# Mutating a minibinder against a Spirosoma nucleotidyltransferase family protein

The target was a nucleotidyltransferase family protein from Spirosoma.

Target sequence: MLMLTFDTKGILLPGVHWLTWQEVYNNFGYNQYRRNLLFGMMIGLNSLKQVGCQEVYIDGSFATQKQLPGDFDICYEDSTMDFDQLEIIDPTILSFENLRAAQKGKYGGEFFPMTAVAAPPDITYFEFFQIDKNTGDPKGIVGLKLATT

Starting binder sequence: MTSEEARKILNEVIELFREARESGGKDFDSDLAADLVKKLAESENISEFDRELVDFIAELLEE

Folding the sequences together gives this model.
């Protein structure tokens, strides 16, 4: 069983911690609240996989030791994706209006293109989620490959 | 089963669960969900990631 290493605040050590989906379940799905979030995450991941997404990053309070994270945050590698097809099969994942209210309703969390700007001037979501907003220190995120055989 | 057929079945079982959650667990056809999961588990034409999703769904059914 893979065991992640967290600091004294329950934050992942800096870097990308590559896990399989089963390992994500084993490390983060330890109560029903978190398993409900994982189910919603799966809905979005299934859509992304179908359009050529090869990897995503699980971040925010979900990727910590917090017992009841409010939601999850995913940023996804968008360079290989067919966005026209994504709009057809799951337009909700491309809805960003009203603070992504539609995404929160369907998935229970949020999905972002990893290179989209999260904070001025040019901080991407990938960079943004690797910074602890309370301390400014680097923190870890979880990587997940979707295109494995 | 073809990979396209497996994708459709996976989408169907995910939709069954999503609909059940929206109804507060009412009208959940757990027998159908279990049958679809069994078909997916027997398929040789799904990716490792999709197989892990099937395993996860199977765990949720046991709850």
């Amino acid at each position: 069983m893979l065991m992640l290493t967290f600091d004294t605040k329950g934050i992942l050590l800096p870097g990308v911690h590559w896990l399989t989906w089963q390992e994500v379940y084993n490390n983060f799905g330890y109560n029903q609240y978190r398993r409900n979030l994982l189910f919603g995450m799966m809905i979005g991941l299934n859509s992304l996989k179908q359009v050529g997404c090869q990897e995503v990053y699980i971040d925010g309070s979900f990727a910590t030791q917090k017992q009841l994270p409010g939601d999850f945050d995913i940023c996804y590698e968008d360079s290989t994706m067919d966005f026209d097809q994504l709009e057809i099969i799951d337009p909700t994942i491309l809805s960003f209006e009203n603070l992504r209210a539609a995404q929160k309703g369907k998935y229970g969390g949020e999905f972002f293109p990893m290179t989209a700007v999260a904070a001025p001037p040019d901080i991407t979501y990938f960079e943004f989620f690797q910074i602890d907003k309370n301390t400014g220190d680097p923190k870890g995120i979880v990587g997940l490959k979707l295109a494995t055989t | 089963m073809t990979s396209e057929e497996a994708r459709k079945i996976l989408n169907e079982v995910i939709e069954l669960f999503r609909e059940a959650r929206e109804s507060g667990g009412k009208d959940f056809d757990s027998d159908l969900a279990a049958d679809l999961v069994k078909k997916l588990a027997e398929s040789e034409n799904i990716s490792e990631f999709d197989r892990e999703l099937v395993d996860f769904i199977a765990e949720l059914l046991e709850e």

Every structure and every effect on binding described here was computed rather than measured.

## E44P and L60P

The first mutant changed E to P at position 44, a loop site with no steady target contact, and L to P at position 60, where the leucine in helix 3 lay against target F39. It was predicted to bind far worse than the starting design, which remained the reference. P60 lost F39, and binder E63 lost its salt bridge to target R35. Proline probably disturbed the helix end, though neither mutation was tested alone.

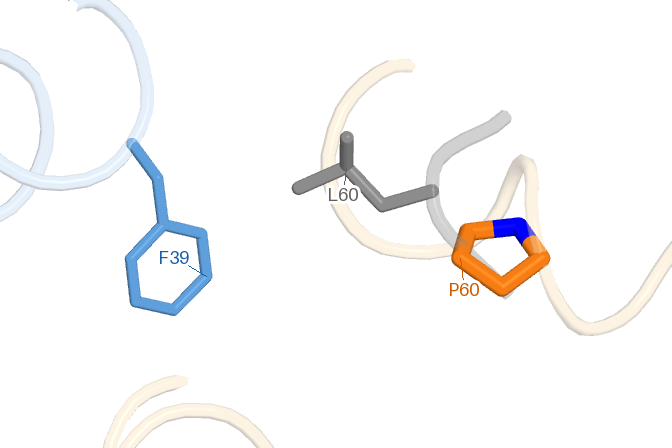
L60P beside target F39, with the old side chain gray, the new one orange and the target blue. Each close-up shows one of several predicted models, with close polar atoms joined by dashes; the text follows the consensus of the predictions, so the two can differ.

## L10A, I14V and R21E

Helix 1 took L to A at position 10, I to V at position 14 and R to E at position 21. On the target, the leucine had grazed N46, the isoleucine had touched M42 and N46, and the arginine had met F39 and hydrogen-bonded to the N36 backbone. Predicted binding was sharply reduced. The mutant could not be placed reliably on the target, leaving no contacts to explain the loss.

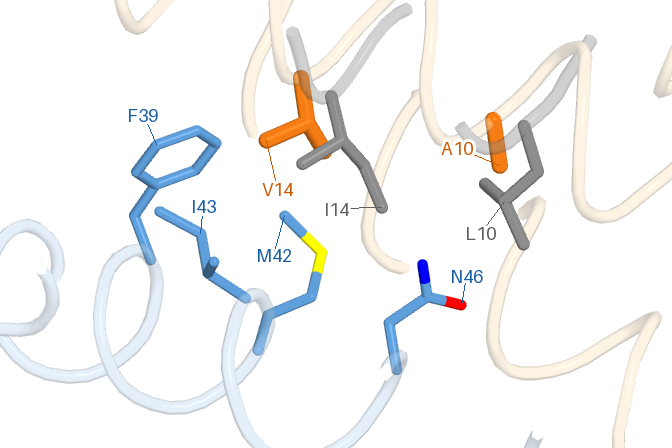
I14V and L10A overlaid on the reference pose, near target F39, M42, I43 and N46.

## R21F and L53V

R to F at position 21 replaced the same arginine, while L to V at position 53 shortened a helix 3 residue touching target W21 and M42. The result was a large predicted loss. Binder F21 kept target F39 without the hydrogen bond, and V53 reached only M42. Valine may have been too short to cover this hydrophobic patch, though its share of the loss was not isolated.

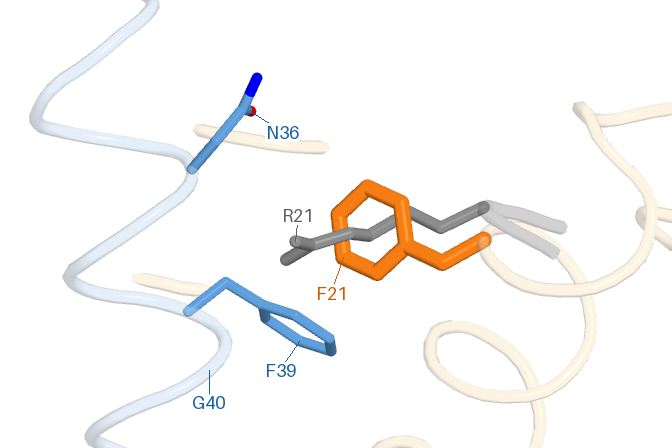
R21F beside target N36, F39 and G40.

## S47D and E52G

S to D at position 47 altered a loop residue hydrogen-bonded to target K49. E to G at position 52 removed a helix 3 side chain that bonded to target T20 and leaned on W21. The pair was predicted to boost binding and became the reference. D47 formed a salt bridge with K49, G52 only brushed W21, and binder E48 now touched T20. Pairing the lysine with a negative charge was a plausible cause, but the glycine may also have contributed.

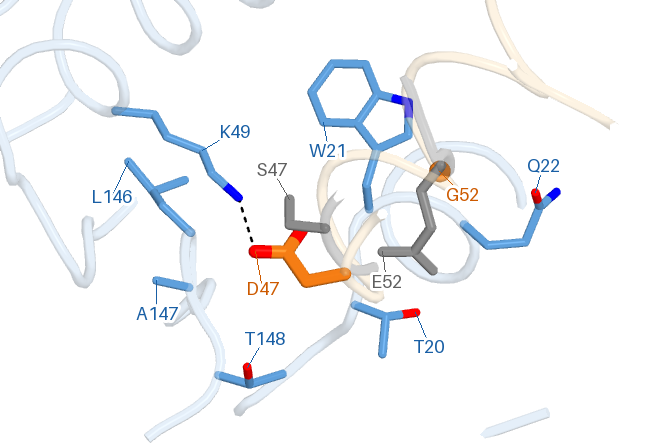
S47D and E52G with target T20, W21 and K49.

## F49L and L53F

Helix 3 received F to L at position 49 and L to F at position 53. The old phenylalanine had touched target W21, L45, K49, L144 and L146, and the leucine W21 and M42. Predicted binding was essentially unchanged, so the reference stood. Binder L49 gave up W21 and L45, while F53 added target L45 and N46. One position seemed to compensate for the other.

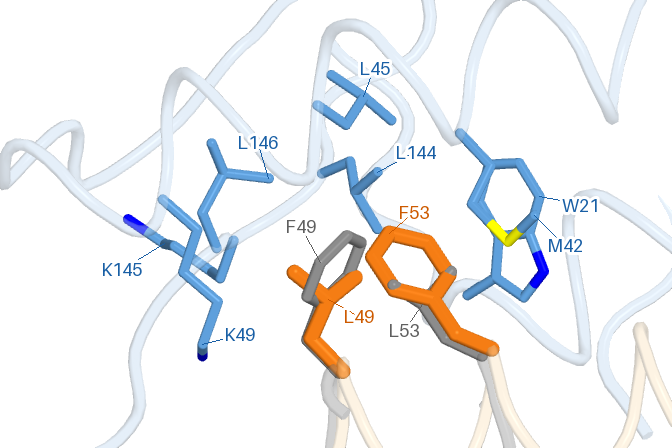
F49L and L53F among target W21, M42, L45, K49, L144 and L146.

## F49H and L53F

At the same two hydrophobic contacts, F to H at position 49 accompanied L to F at position 53. This combination was expected to hurt binding and was dropped. H49 touched target L144 and L146 and hydrogen-bonded to the K145 backbone, but missed K49. Only histidine distinguished this mutant from the previous one, suggesting that a polar ring suited the leucine patch poorly, even with an added hydrogen bond.

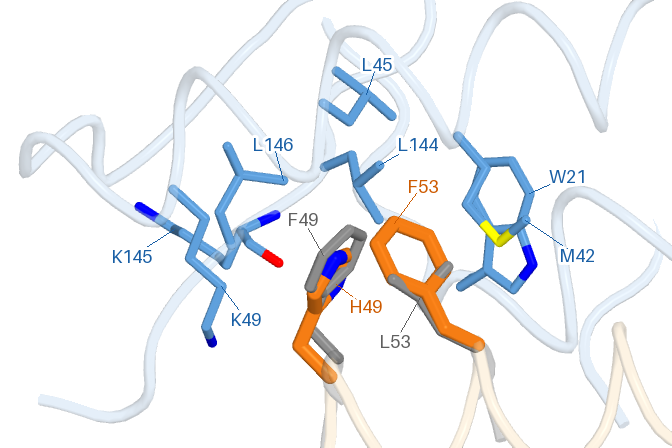
F49H and L53F with target W21, M42, L144, K145 and L146.

## R7A and G52S

R to A at position 7 truncated a helix 1 residue hydrogen-bonded to target N46, and G to S at position 52 added a side chain where glycine had skimmed target W21. The mutant was predicted to bind much worse than the reference. A7 made no lasting contact, while S52 rested on W21. The missing hydrogen bond probably mattered, although a cost from serine could not be excluded.

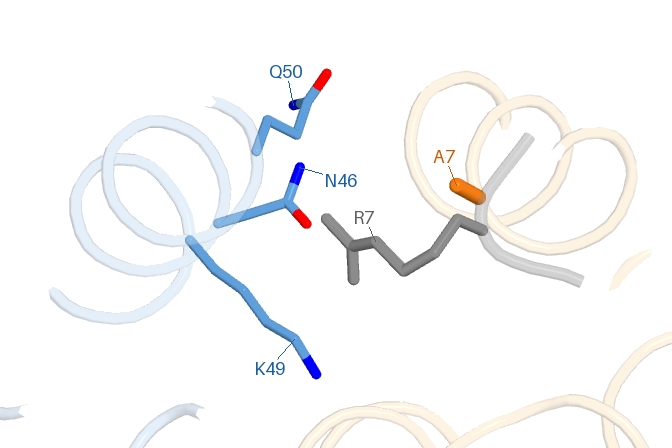
R7A near target N46, K49 and Q50.

## R7Q and D55Q

R to Q at position 7 again replaced that partner of target N46, alongside D to Q at position 55, a helix 3 site just reaching target Q22. Predicted binding held level, and neither was kept. Q7 preserved the N46 bond and touched target Q50, while Q55 stayed peripheral. Hydrogen bonding at position 7 thus appeared more important than positive charge.

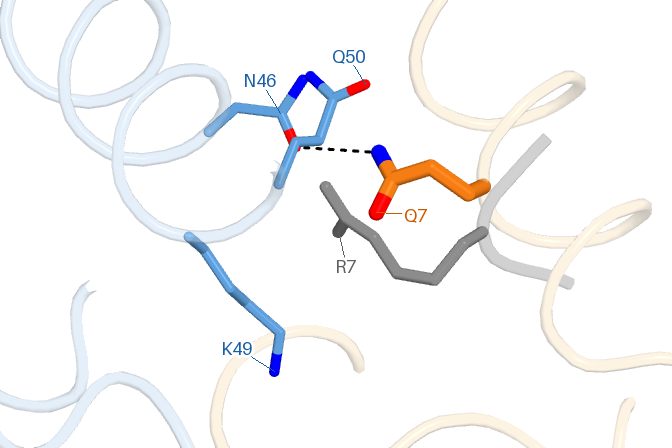
R7Q near target N46, K49 and Q50.

## R7P, R21N and E59Q

This mutant combined R to P at position 7, R to N at position 21 and E to Q at position 59. The old residues had, respectively, bonded to target N46, lain against F39 and grazed Y25. Together the mutations were predicted to diminish binding. Binder N21 and Q59 kept those contacts, but P7 made none, again implicating the N46 bond, perhaps along with helix strain from proline.

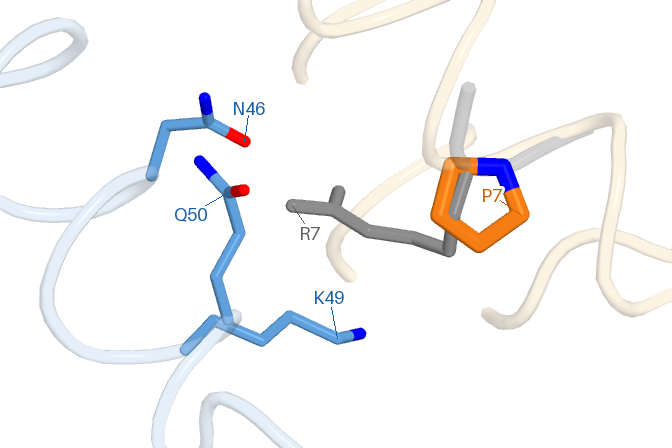
R7P near target N46, K49 and Q50.

## F17M, F49L and L53F

F to M at position 17, a helix 1 contact with target F39, joined F to L at position 49 and L to F at position 53, both facing the patch around target W21. Predicted binding was improved, and all three entered the reference. M17 still touched F39, binder L49 and F53 packed as in the earlier swap, and binder R21 regained its bond to the target N36 backbone. Because the swap alone had been neutral, methionine was the likely source of the gain, perhaps because its flexible chain fitted F39 better.

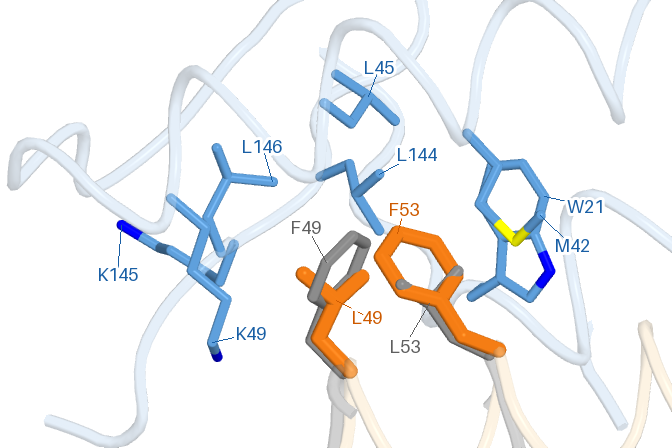
F49L and L53F against target W21, M42, L45, K49, L144 and L146.

## K39Q and L60I

K to Q at position 39 changed a helix 2 residue without steady target contact, and L to I at position 60 reshaped one resting on target F39. Predicted binding stayed about the same, as did the choice of reference. Binder Q39 found no partner and I60 retained F39, which apparently accepted either aliphatic shape.

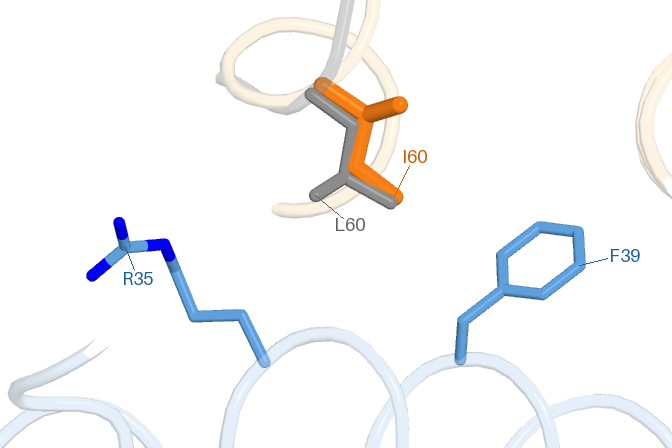
L60I beside target R35 and F39.

## N11V and F53L

N to V at position 11 replaced a helix 1 residue hydrogen-bonded to target N46 and Q50. F to L at position 53 removed the ring spanning target W21, M42, L45 and N46. Neither a gain nor a loss was predicted, and the reference stayed. V11 packed against Q50, L53 kept W21 and M42, and binder L49 reached W21. The new packing may have offset the lost bonds.

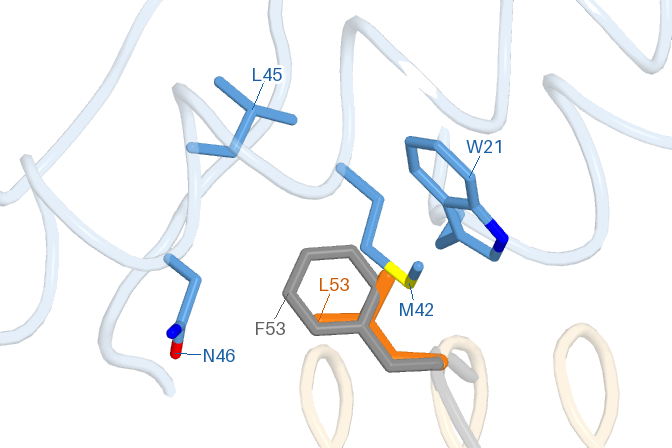
F53L with target W21, M42, L45 and N46.

## L49F and F53L

L to F at position 49, where leucine touched target K49, L144 and L146, and F to L at position 53, over target W21 and M42, reversed the earlier swap. The mutant was predicted to bind about as well as the reference, which was retained. Binder F49 recovered target W21 and L45 as L53 released L45 and N46. The two arrangements again looked interchangeable, supporting M17 as the source of the earlier gain.

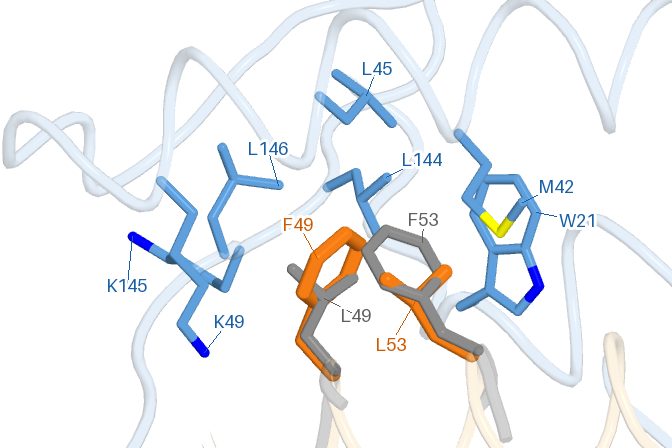
L49F and F53L among target W21, M42, L45, K49, L144 and L146.

## N11V, I14V and L60I

N to V at position 11, I to V at position 14 and L to I at position 60 came together. On the target, the asparagine had bonded to N46 and Q50, the isoleucine had touched M42 and N46, and the leucine F39. Predicted binding was little changed, and none was adopted. V11 met Q50, V14 added target I43, and I60 held F39, so similar hydrophobic coverage seemed sufficient.

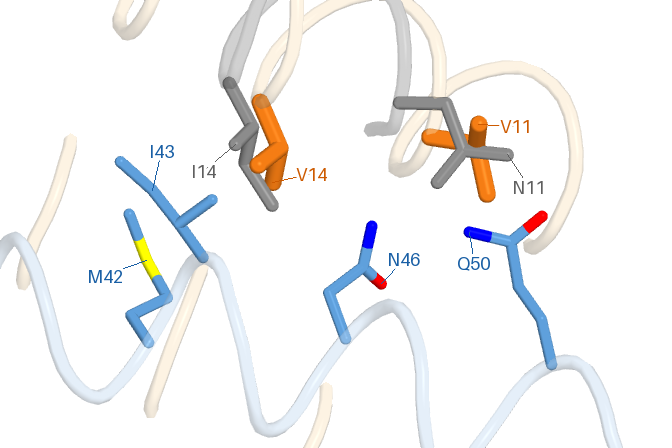
I14V and N11V with target M42, I43, N46 and Q50.

## M17F and F56L

M to F at position 17 restored the ring beside target F39. F to L at position 56 shrank a helix 3 residue nestled among target W21, Y25, L38, F39 and M42. A predicted loss followed. F17 kept F39, but L56 reached only Y25 and L38. Leucine probably underfilled this site, although giving up M17 may also have been costly.

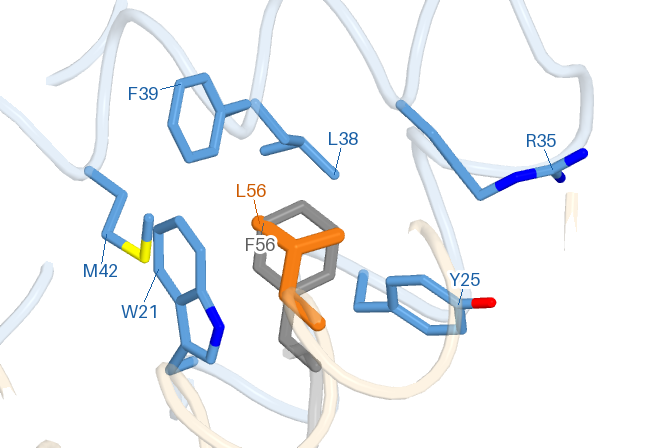
F56L among target W21, Y25, L38, F39 and M42.

## L10V, S23A and E63Q

L to V at position 10 and S to A at position 23 changed helix 1 residues lacking steady target contacts. E to Q at position 63 neutralized the terminal side chain paired with target R35. Predicted binding was comparable, and the reference held. Q63 only skirted target Q32 and R35, and binder D50 lost a salt bridge to target K49. Neither bridge appeared essential.

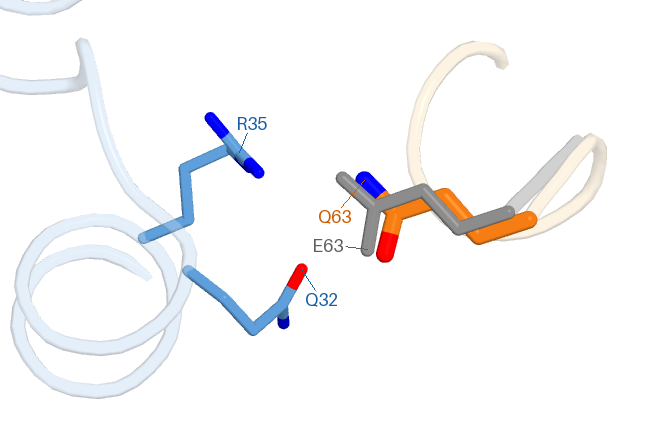
E63Q near target Q32 and R35.

## I14V and R21G

I to V at position 14 trimmed a contact with target M42 and N46, and R to G at position 21 removed the side chain engaging target N36 and F39. The predicted effect on binding was neutral, and neither was carried forward. V14 touched only target I43, and G21 had no stable partner. The contacts did not explain this tolerance.

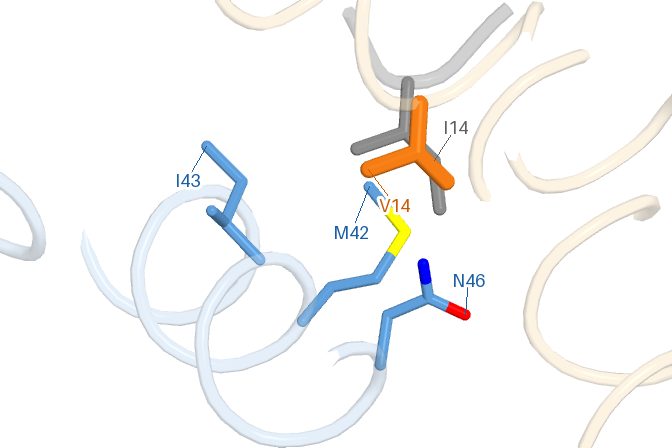
I14V beside target M42, I43 and N46.

## F53Y and E63D

F to Y at position 53 added a hydroxyl to the ring touching target W21, M42, L45 and N46, while E to D at position 63 shortened the partner of target R35. The mutant was predicted to bind worse. Y53 lost L45 and N46, and D63 lost the salt bridge. Since that bridge had seemed dispensable, a hydroxyl in hydrophobic surroundings was the likelier cause.

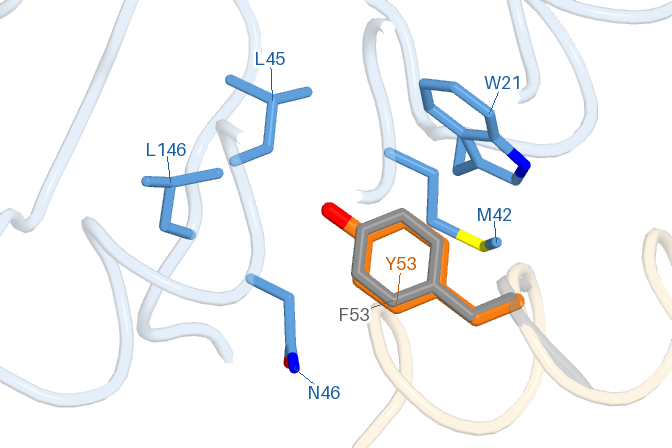
F53Y with target W21, M42, L45, N46 and L146.

## I14V, L49Y and L60Q

I to V at position 14 came with L to Y at position 49 and L to Q at position 60. The old residues had touched, in turn, target M42 and N46; K49, L144 and L146; and F39. The set was expected to hurt binding greatly. V14 shifted to target I43, Y49 kept its neighbors, and Q60 left F39, scarcely reaching target Y25 and R35. Valine had been tolerated, so the loss of hydrophobic contact at position 60 was the main suspect, though tyrosine could have contributed.

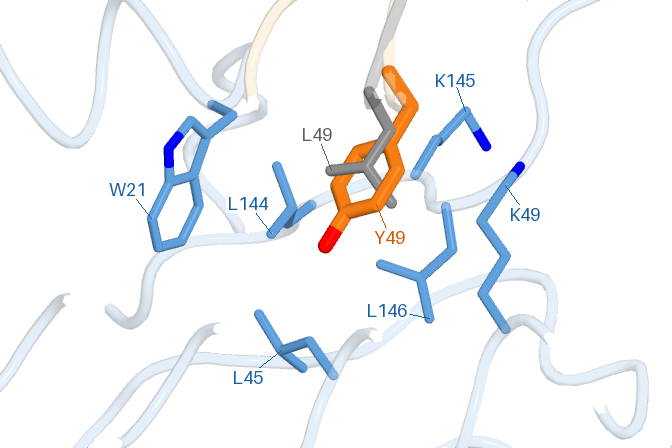
L49Y among target W21, L45, K49, L144 and L146.

## The resulting design

The best design carried F17M, S47D, F49L, E52G and L53F. It was predicted to bind better than the start, with a confidently modelled interface.

Final binder sequence: MTSEEARKILNEVIELMREARESGGKDFDSDLAADLVKKLAESENIDELDRGFVDFIAELLEE

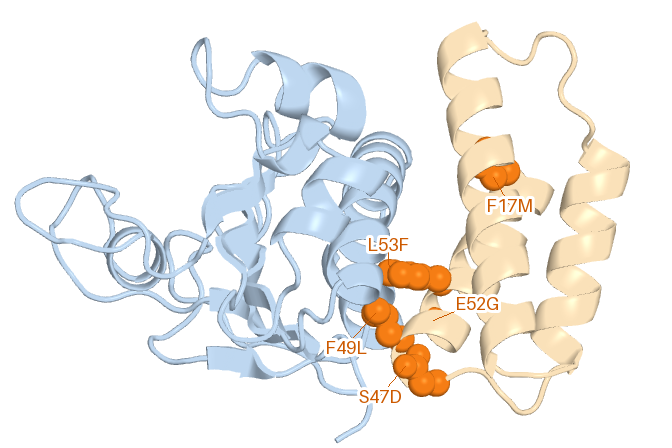
The final complex, with the target pale blue, the binder pale orange and side chains that differ from the start as orange spheres.

## What this target wanted from a binder

The predictions favored a hydrophobic face on binder helix 3. F56 filled the site lined by target W21, Y25, L38, F39 and M42. One phenylalanine and one leucine at positions 49 and 53, in either order, covered the adjoining patch out to target L144 and L146. Beside target F39, they favored methionine at position 17 and leucine or isoleucine at position 60.

Among polar contacts, they favored arginine or glutamine at position 7 to bond with target N46, and aspartate at position 47 opposite target K49, introduced together with glycine at position 52. Binder positions 11, 14, 21 and 63 tolerated some substitutions.

The predictions argued most directly against histidine at position 49. With less certainty, because mutations came in groups, they also disfavored alanine or proline at position 7, valine or tyrosine at position 53, leucine at position 56, and proline or glutamine at position 60.